# A nanobody against the metal-binding domain of Ada

The target, the metal-binding domain of bacterial Ada, presents hydrophobic side chains interspersed with acidic and basic ones across helix, strand and loop. A binder has to cover the nonpolar surface without stranding nearby charges away from water or a partner. All structures and binding outcomes here are computed predictions, with no affinity measurements behind them.

Target sequence: MENKSNSKLIWKLVGLNGKIYLSEIPGTIGGNKLTRIYGMLDCQVAVRAIERGGYVNNRIFFLDEKTAIAAGYRPCAACMPEQYAIWKQKS

Starting nanobody: QVQLVETGGGLVQPGGSLRLSCTASGFTVKYYIMTWYRQAPGKQRELVANIEDGGGSTNYTDSVRGRFTISRDNTKNMVYLQMNSLKPEDTAVYYCNVLGFSSWGQGTQVTVSS

Modelled complex:
């Protein structure tokens, strides 16, 4: 079986329907599929959770913030406090 | 704190080989998608190869596929890039990192020239 894939690095991202798809563009937003919280890729809270080992299996990536919001995720209060404040006012 | 140290670069003739090493500290490489990047003079930094967390599947850009191999040693917290069949177009400073992390190493210069 040969090279059927192609010209760029491939990244696993989560789309609007919550399903994984393959993208040639890397994600810019990380997420936790159990808590349904999204945040910055280098969020300190997320990094600490990853280093503890439990979060890794629930870590997902979105193309952008709009995709994460459309998929029903809320912003991380620690690394995205302004976005969290807006979300909290509407919820 | 997060630190990345790249080594193994050098001057090599076309068709030659080099092995780059990346020593990471402040985080555990096996939990992240580790990526090699490169930046040629006057160009933006570009993605070259990555190795996924967990099972360690590898991915490459077309320009390096078949010539470069990314790997890691979880016991040493290191990532490698084996570069074979080097071309002048591979001349760049090479960096390793986790996508989205703001801390970068100094990189290691690879120069392919006859």
């Amino acid at each position: 079986m040969e090279n059927k894939s192609n010209s760029k690095l491939i990244w696993k991202l989560v789309g609007l329907n919550g399903k994984i798809y393959l993208s040639e563009i890397p994600g810019t937003i990380g997420g936790n599929k159990l808590t349904r919280i999204y945040g910055m890729l280098d969020c300190q809270v997320a990094v600490r959770a990853i280093e503890r080992g439990g979060y890794v299996n629930n870590r997902i990536f979105f193309l952008d913030e709009k995709t994460a919001i459309a998929a029903g995720y809320r912003p991380c209060a620690a690394c995205m406090p302004e976005q969290y404040a807006i979300w909290k006012q509407k919820s | 704190q997060v630190q990345l140290v790249e080594t193994g670069g050098g001057l090599v003739q076309p068709g030659g080989s080099l092995r780059l090493s990346c020593t990471a500290s402040g985080f555990t490489v096996k939990y992240y998608i580790m990526t090699w990047y490169r930046q040629a003079p006057g160009k933006q930094r570009e993605l070259v190869a990555n190795i996924e967390d967990g099972g360690g599947s590898t991915n490459y850009t077309d320009s390096v596929r078949g010539r470069f191999t990314i790997s890691r040693d979880n016991t040493k917290n290191m990532v490698y890039l084996q570069m074979n069949s080097l071309k002048p177009e591979d001349t760049a400073v090479y960096y390793c990192n986790v996508l989205g992390f703001s801390s970068w190493g100094q990189g290691t210069q690879v120069t392919v020239s006859s």

Numbering is sequential along each chain, rather than by an antibody scheme. Each variant is a binder mutation made in, and compared with, the reference, meaning the best design so far.

## The K12 strand and the I50 helix

E52D shortens a CDR2 glutamate that forms a salt bridge with target K12. Predicted affinity decreases sharply, and the complex cannot be modelled reliably. The charge is unchanged, so the likely problem is reach: aspartate is one methylene shorter.

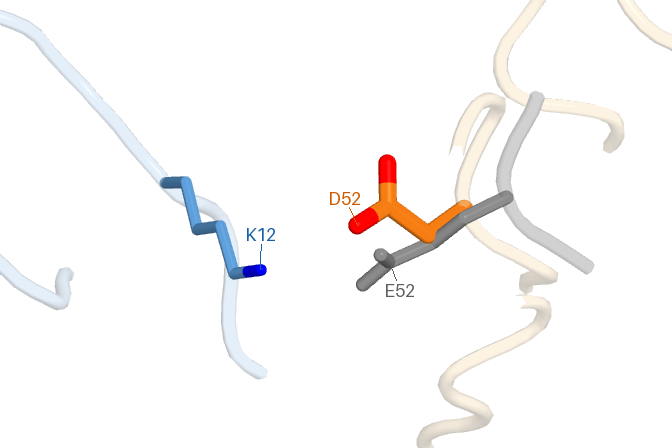
E52D near target K12, with the old side chain in gray, the new one in orange and target residues in blue. Throughout, dashed lines are the polar contacts of just the one model drawn; some don't hold up in repeat predictions, and the text doesn't count them.

Y31F removes the hydroxyl from a CDR1 tyrosine lying against target I50 and E51. This is expected to hurt. F31 keeps both contacts and adds target V56, while binder N59 and R65 pick up target L9 and S7, respectively. However, binder I33 leaves target F61 and the K12 salt bridge disappears, suggesting that a small local change resettles the wider interface.

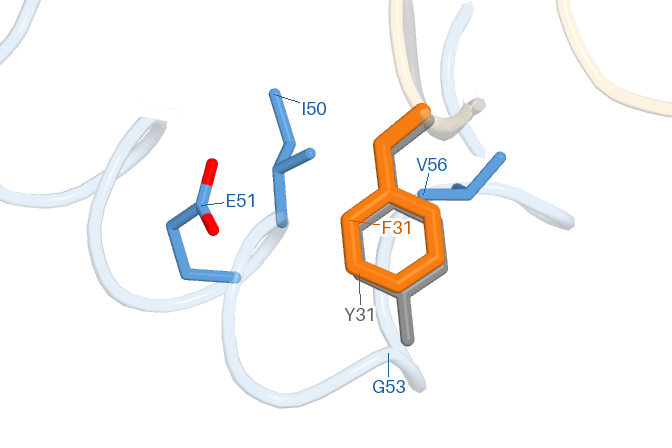
Y31F with target I50, E51, G53 and V56.

## CDR3 and the flanking contacts

G100R puts a long, positive side chain on a CDR3 glycine that only grazes target L41 and D42. The mutation is predicted to be severely damaging, and no dependable binding mode emerges. Arginine may be too large here, or be repelled by nearby target R59.

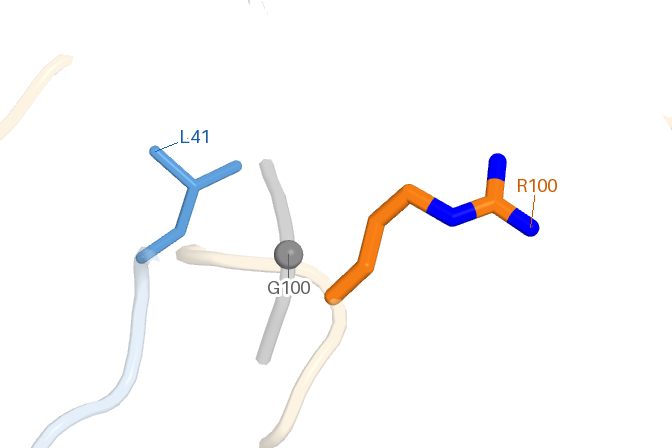
G100R laid onto the earlier design's pose, with target L41.

In CDR1, T28I replaces a threonine that hydrogen-bonds to target E51 through both backbone and side chain. Predicted affinity decreases greatly, leaving the binder's placement uncertain. Isoleucine preserves the branching but lacks the hydroxyl, which probably helps satisfy the target's carboxylate.

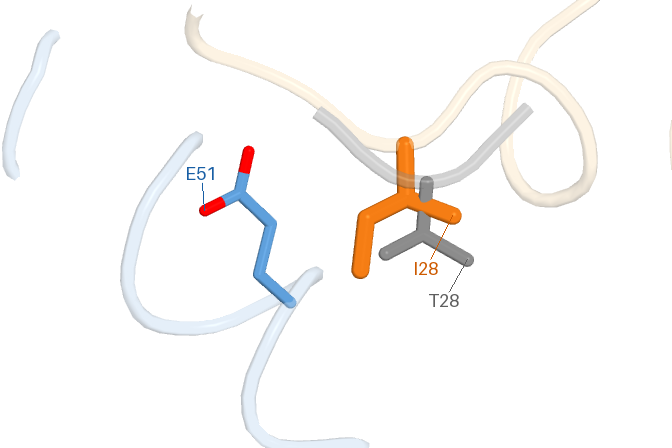
T28I with target E51.

N59D adds a negative charge in CDR2, where the asparagine brushes target L9 and I10. The change is expected to hurt badly, and there is no trustworthy model of the complex. Such faint contacts explain little, though a carboxylate may be costly to shield from water beside nonpolar residues.

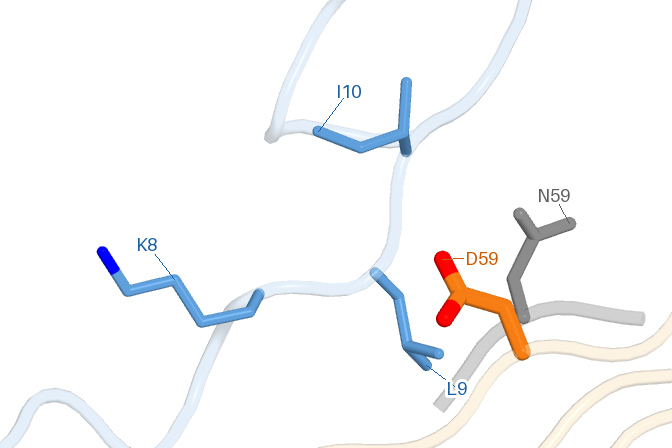
N59D with target K8, L9 and I10.

T28G strips away the threonine side chain that hydrogen-bonds to target E51. This is predicted to be highly damaging, with no convincing docked arrangement. Glycine retains a backbone NH and cannot be too bulky, so the missing hydroxyl is the simplest explanation shared with T28I. Added loop flexibility may also contribute.

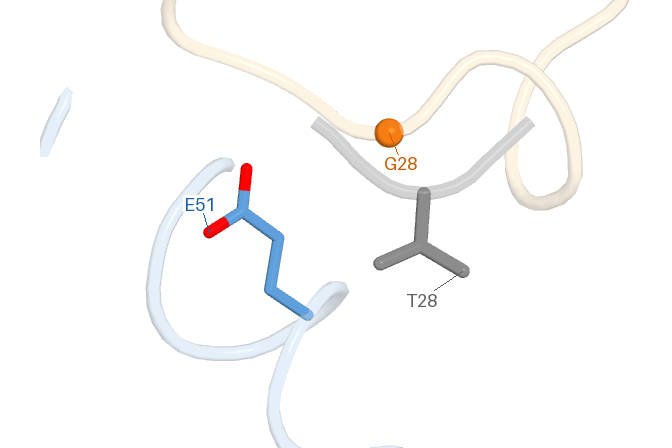
T28G with target E51.

With G100I, a branched hydrocarbon replaces the glycine that skims target L41 and D42. Predicted affinity decreases steeply, and the model settles on no reliable orientation. Isoleucine might seem a natural partner for leucine, but its bulk may fit poorly between the target's charged D42 and R59.

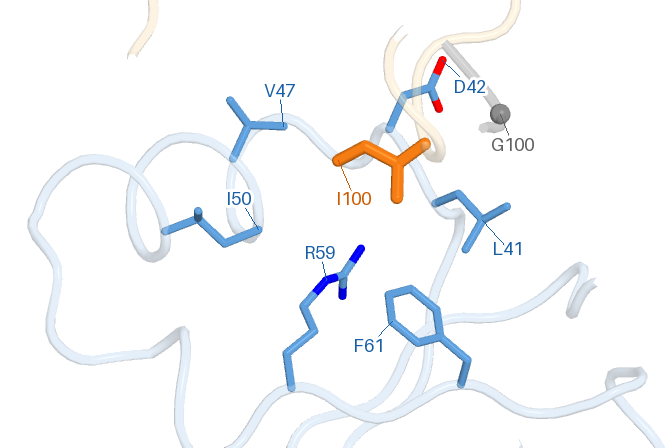
G100I laid onto the earlier design's pose, with target L41, D42, V47, I50, R59 and F61.

G100D places a short acid at the same glycine, on the fringe of target L41 and D42. Predicted affinity increases, and this variant becomes the reference. D100 rests against target L41 and forms a salt bridge with target R59. Binder Y32 adds nonpolar contact with target E51, and binder T35 meets target W11. In the framework, L47 trades target L9 and W11 for I10, and T61 leaves target L9. The new charge pair plausibly helps, although the rearrangement may share the credit.

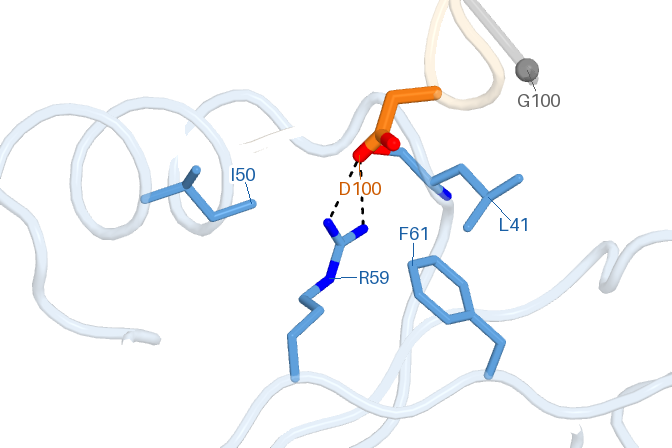
G100D with target L41, I50, R59 and F61.

## CDR1 and the K12 contact

Y32Q, made with D100 now in place, replaces a tyrosine that lies against target I50 and E51 and hydrogen-bonds to the latter. It is expected to hurt substantially, and the predicted placement becomes unreliable. Glutamine can donate a hydrogen bond, but probably cannot reproduce the ring's broad surface or the position of its hydroxyl.

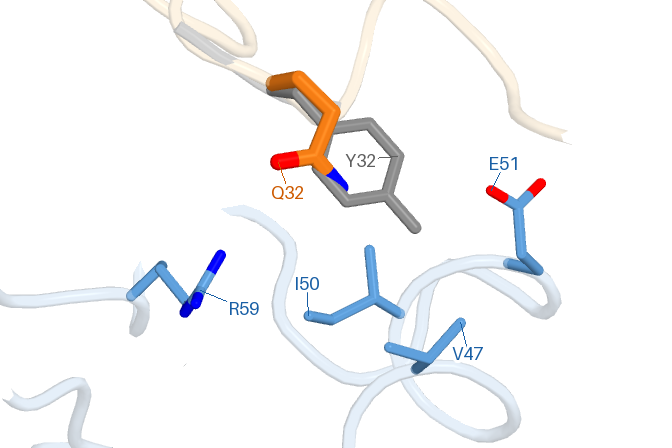
Y32Q laid onto the earlier design's pose, with target V47, I50, E51 and R59.

I33V trims one carbon from an isoleucine that contacts target W11 and F61 in the reference. The mutation is predicted to be very damaging. V33 makes no consistent target contact, and the binder shifts: its D62, D100 and F101 lose contact with target S7, L41 and D42, respectively. Isoleucine's extra reach toward the aromatic pair appears to help seat the whole nanobody.

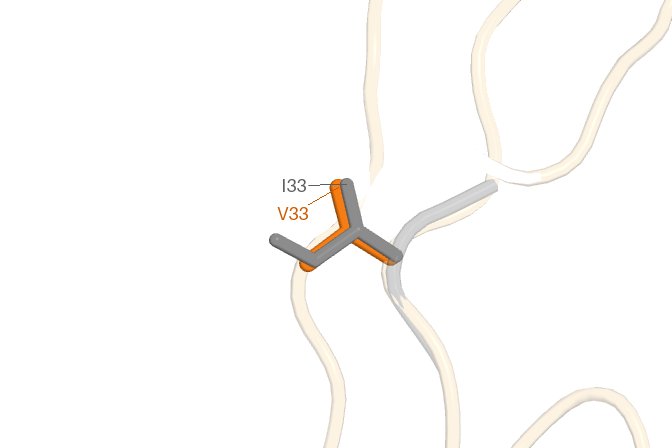
I33V, with the old binder laid onto the new pose and no target residue close enough to be drawn.

Y31R exchanges the ring, now touching target I50, E51 and G53, for a flexible cation. Predicted affinity decreases markedly. R31 still contacts I50 and E51 and hydrogen-bonds to the E51 backbone, but forms no salt bridge. The binder moves, separating its D100 from target L41 and its F101 from target D42. The hydrogen bond seems a poor substitute for the ring's shape.

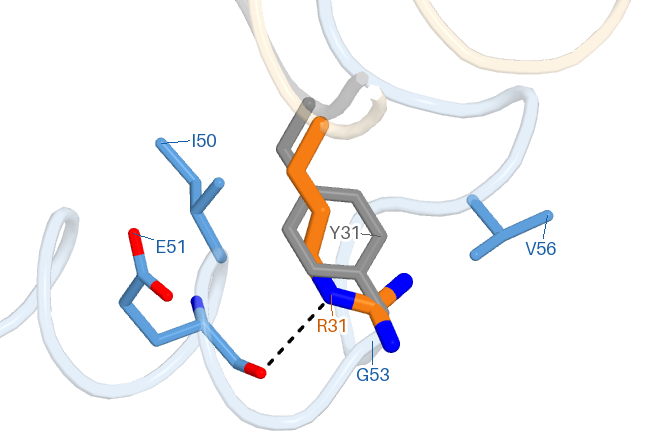
Y31R with target I50, E51, G53 and V56.

E52D is tested in the D100 background, where the glutamate both lies along target K12 and pairs with its charge. Predicted affinity decreases as sharply as before, again without a credible complex. The same result in both backgrounds strengthens the inference that side-chain length matters here.

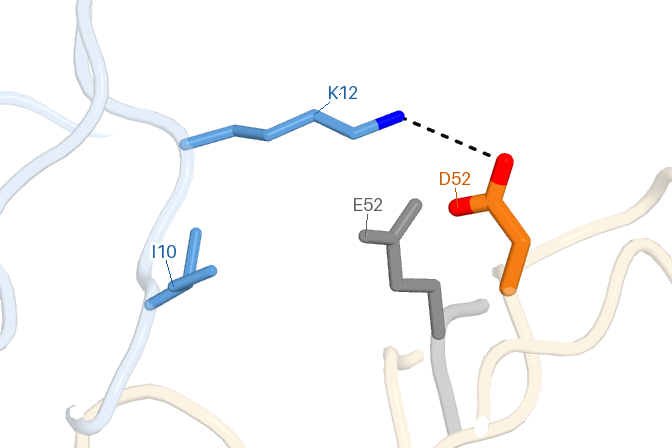
E52D with target I10 and K12.

Y31N puts a small amide in place of the ring covering target I50, E51 and G53. This is expected to hurt considerably. N31 hydrogen-bonds to the target I50 backbone and touches I50 and V56, but loses E51 and G53. With phenylalanine the least harmful replacement, the position appears to favor an aromatic ring, preferably with its hydroxyl.

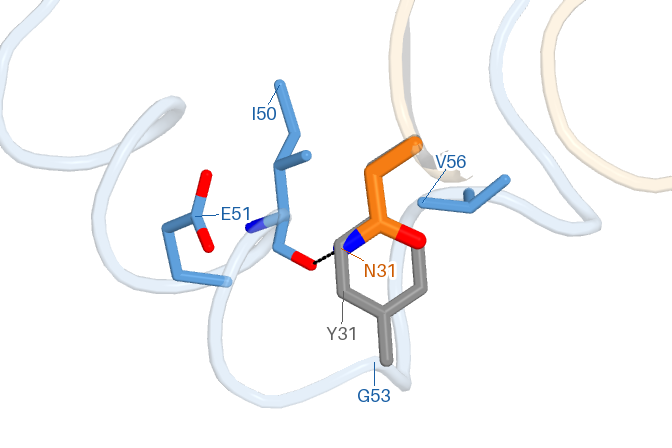
Y31N with target I50, E51, G53 and V56.

Y32E substitutes an acid for the tyrosine that touches target I50 and hydrogen-bonds to target E51. The change is predicted to be strongly damaging, and no binding geometry is well supported. Repulsion from E51 is plausible, but neutral glutamine also fares badly, so losing the tyrosine may be enough.

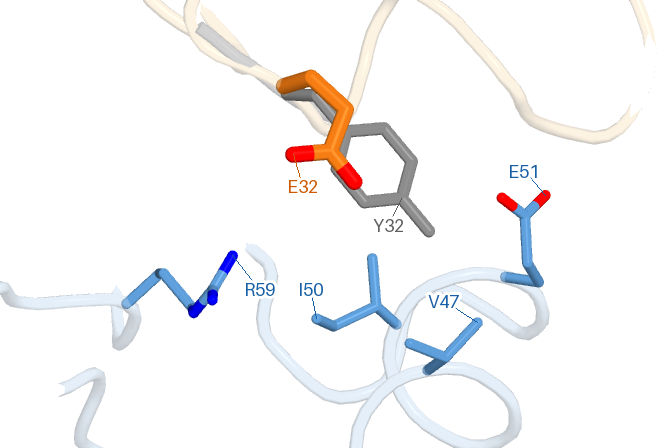
Y32E laid onto the earlier design's pose, with target V47, I50, E51 and R59.

## CDR3 beside L41, D42 and R59

D100N neutralizes the aspartate that contacts target L41 and pairs with target R59, while nearly preserving its shape. Predicted affinity decreases drastically, and the docking is uncertain. A side chain of this particular shape may need the charge pair to be accommodated.

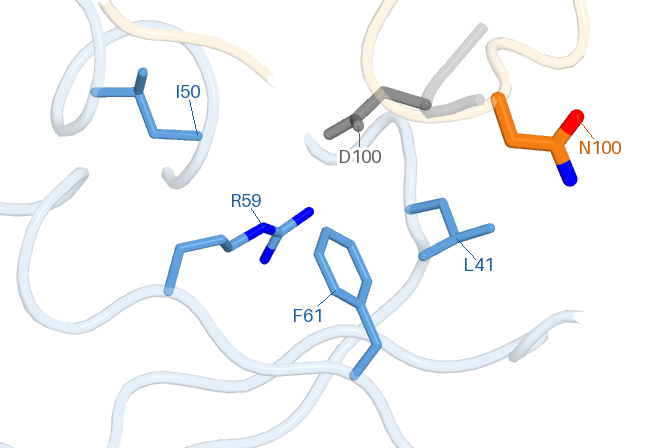
D100N with target L41, I50, R59 and F61.

D100T replaces the same aspartate, with its L41 contact and R59 salt bridge, by a small, branched alcohol. It is predicted to be advantageous and becomes the reference. T100 touches target D42, which binder F101 releases. Binder Y31 and D53 both gain target V56, and binder N50 hydrogen-bonds to the target I10 backbone. The salt bridge is therefore dispensable in the model. A compact side chain may let the other loops settle more closely, though the contacts do not fully explain why threonine and asparagine differ so much.

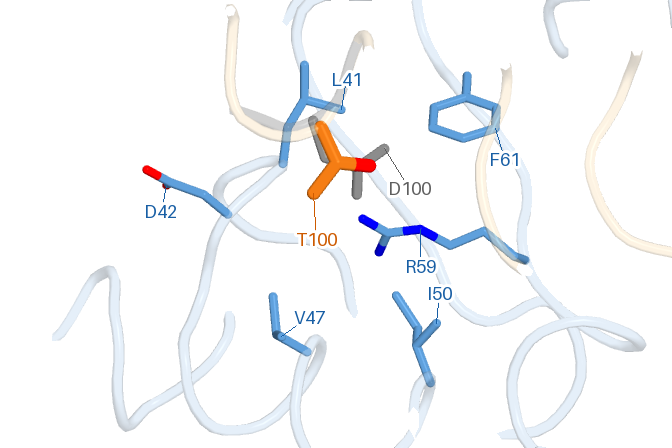
D100T with target L41, D42, V47, I50, R59 and F61.

## The interface as a whole

The best design overall differs from the start only by G100T, reached through aspartate. Its predicted affinity is higher than the starting nanobody's, and its interface is modelled with confidence.

Final nanobody: QVQLVETGGGLVQPGGSLRLSCTASGFTVKYYIMTWYRQAPGKQRELVANIEDGGGSTNYTDSVRGRFTISRDNTKNMVYLQMNSLKPEDTAVYYCNVLTFSSWGQGTQVTVSS

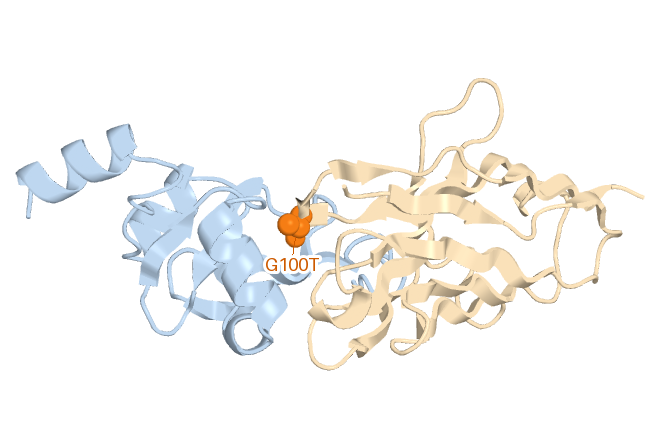
The final complex, with the target in pale blue, the binder in pale orange and the side chain that differs from the start as orange spheres.

At the target's I50/E51 helix, the predictions favor a hydroxyl on binder T28 and tyrosines at binder positions 31 and 32, combining hydrogen bonds to E51 with aromatic cover for I50. Target W11 and F61 call for the full hydrophobic reach of binder I33, and target K12 for the long acid of binder E52.

In CDR3, binder L99 covers target P26, L41 and F61, and binder F101 covers target V47, although neither position was varied. Between them, position 100 does best with threonine, followed by aspartate, while arginine, isoleucine and asparagine are disfavored. The predictions also argue against aspartate at binder position 59, shortening I33 or E52, and giving up the CDR1 rings for nonaromatic polar side chains.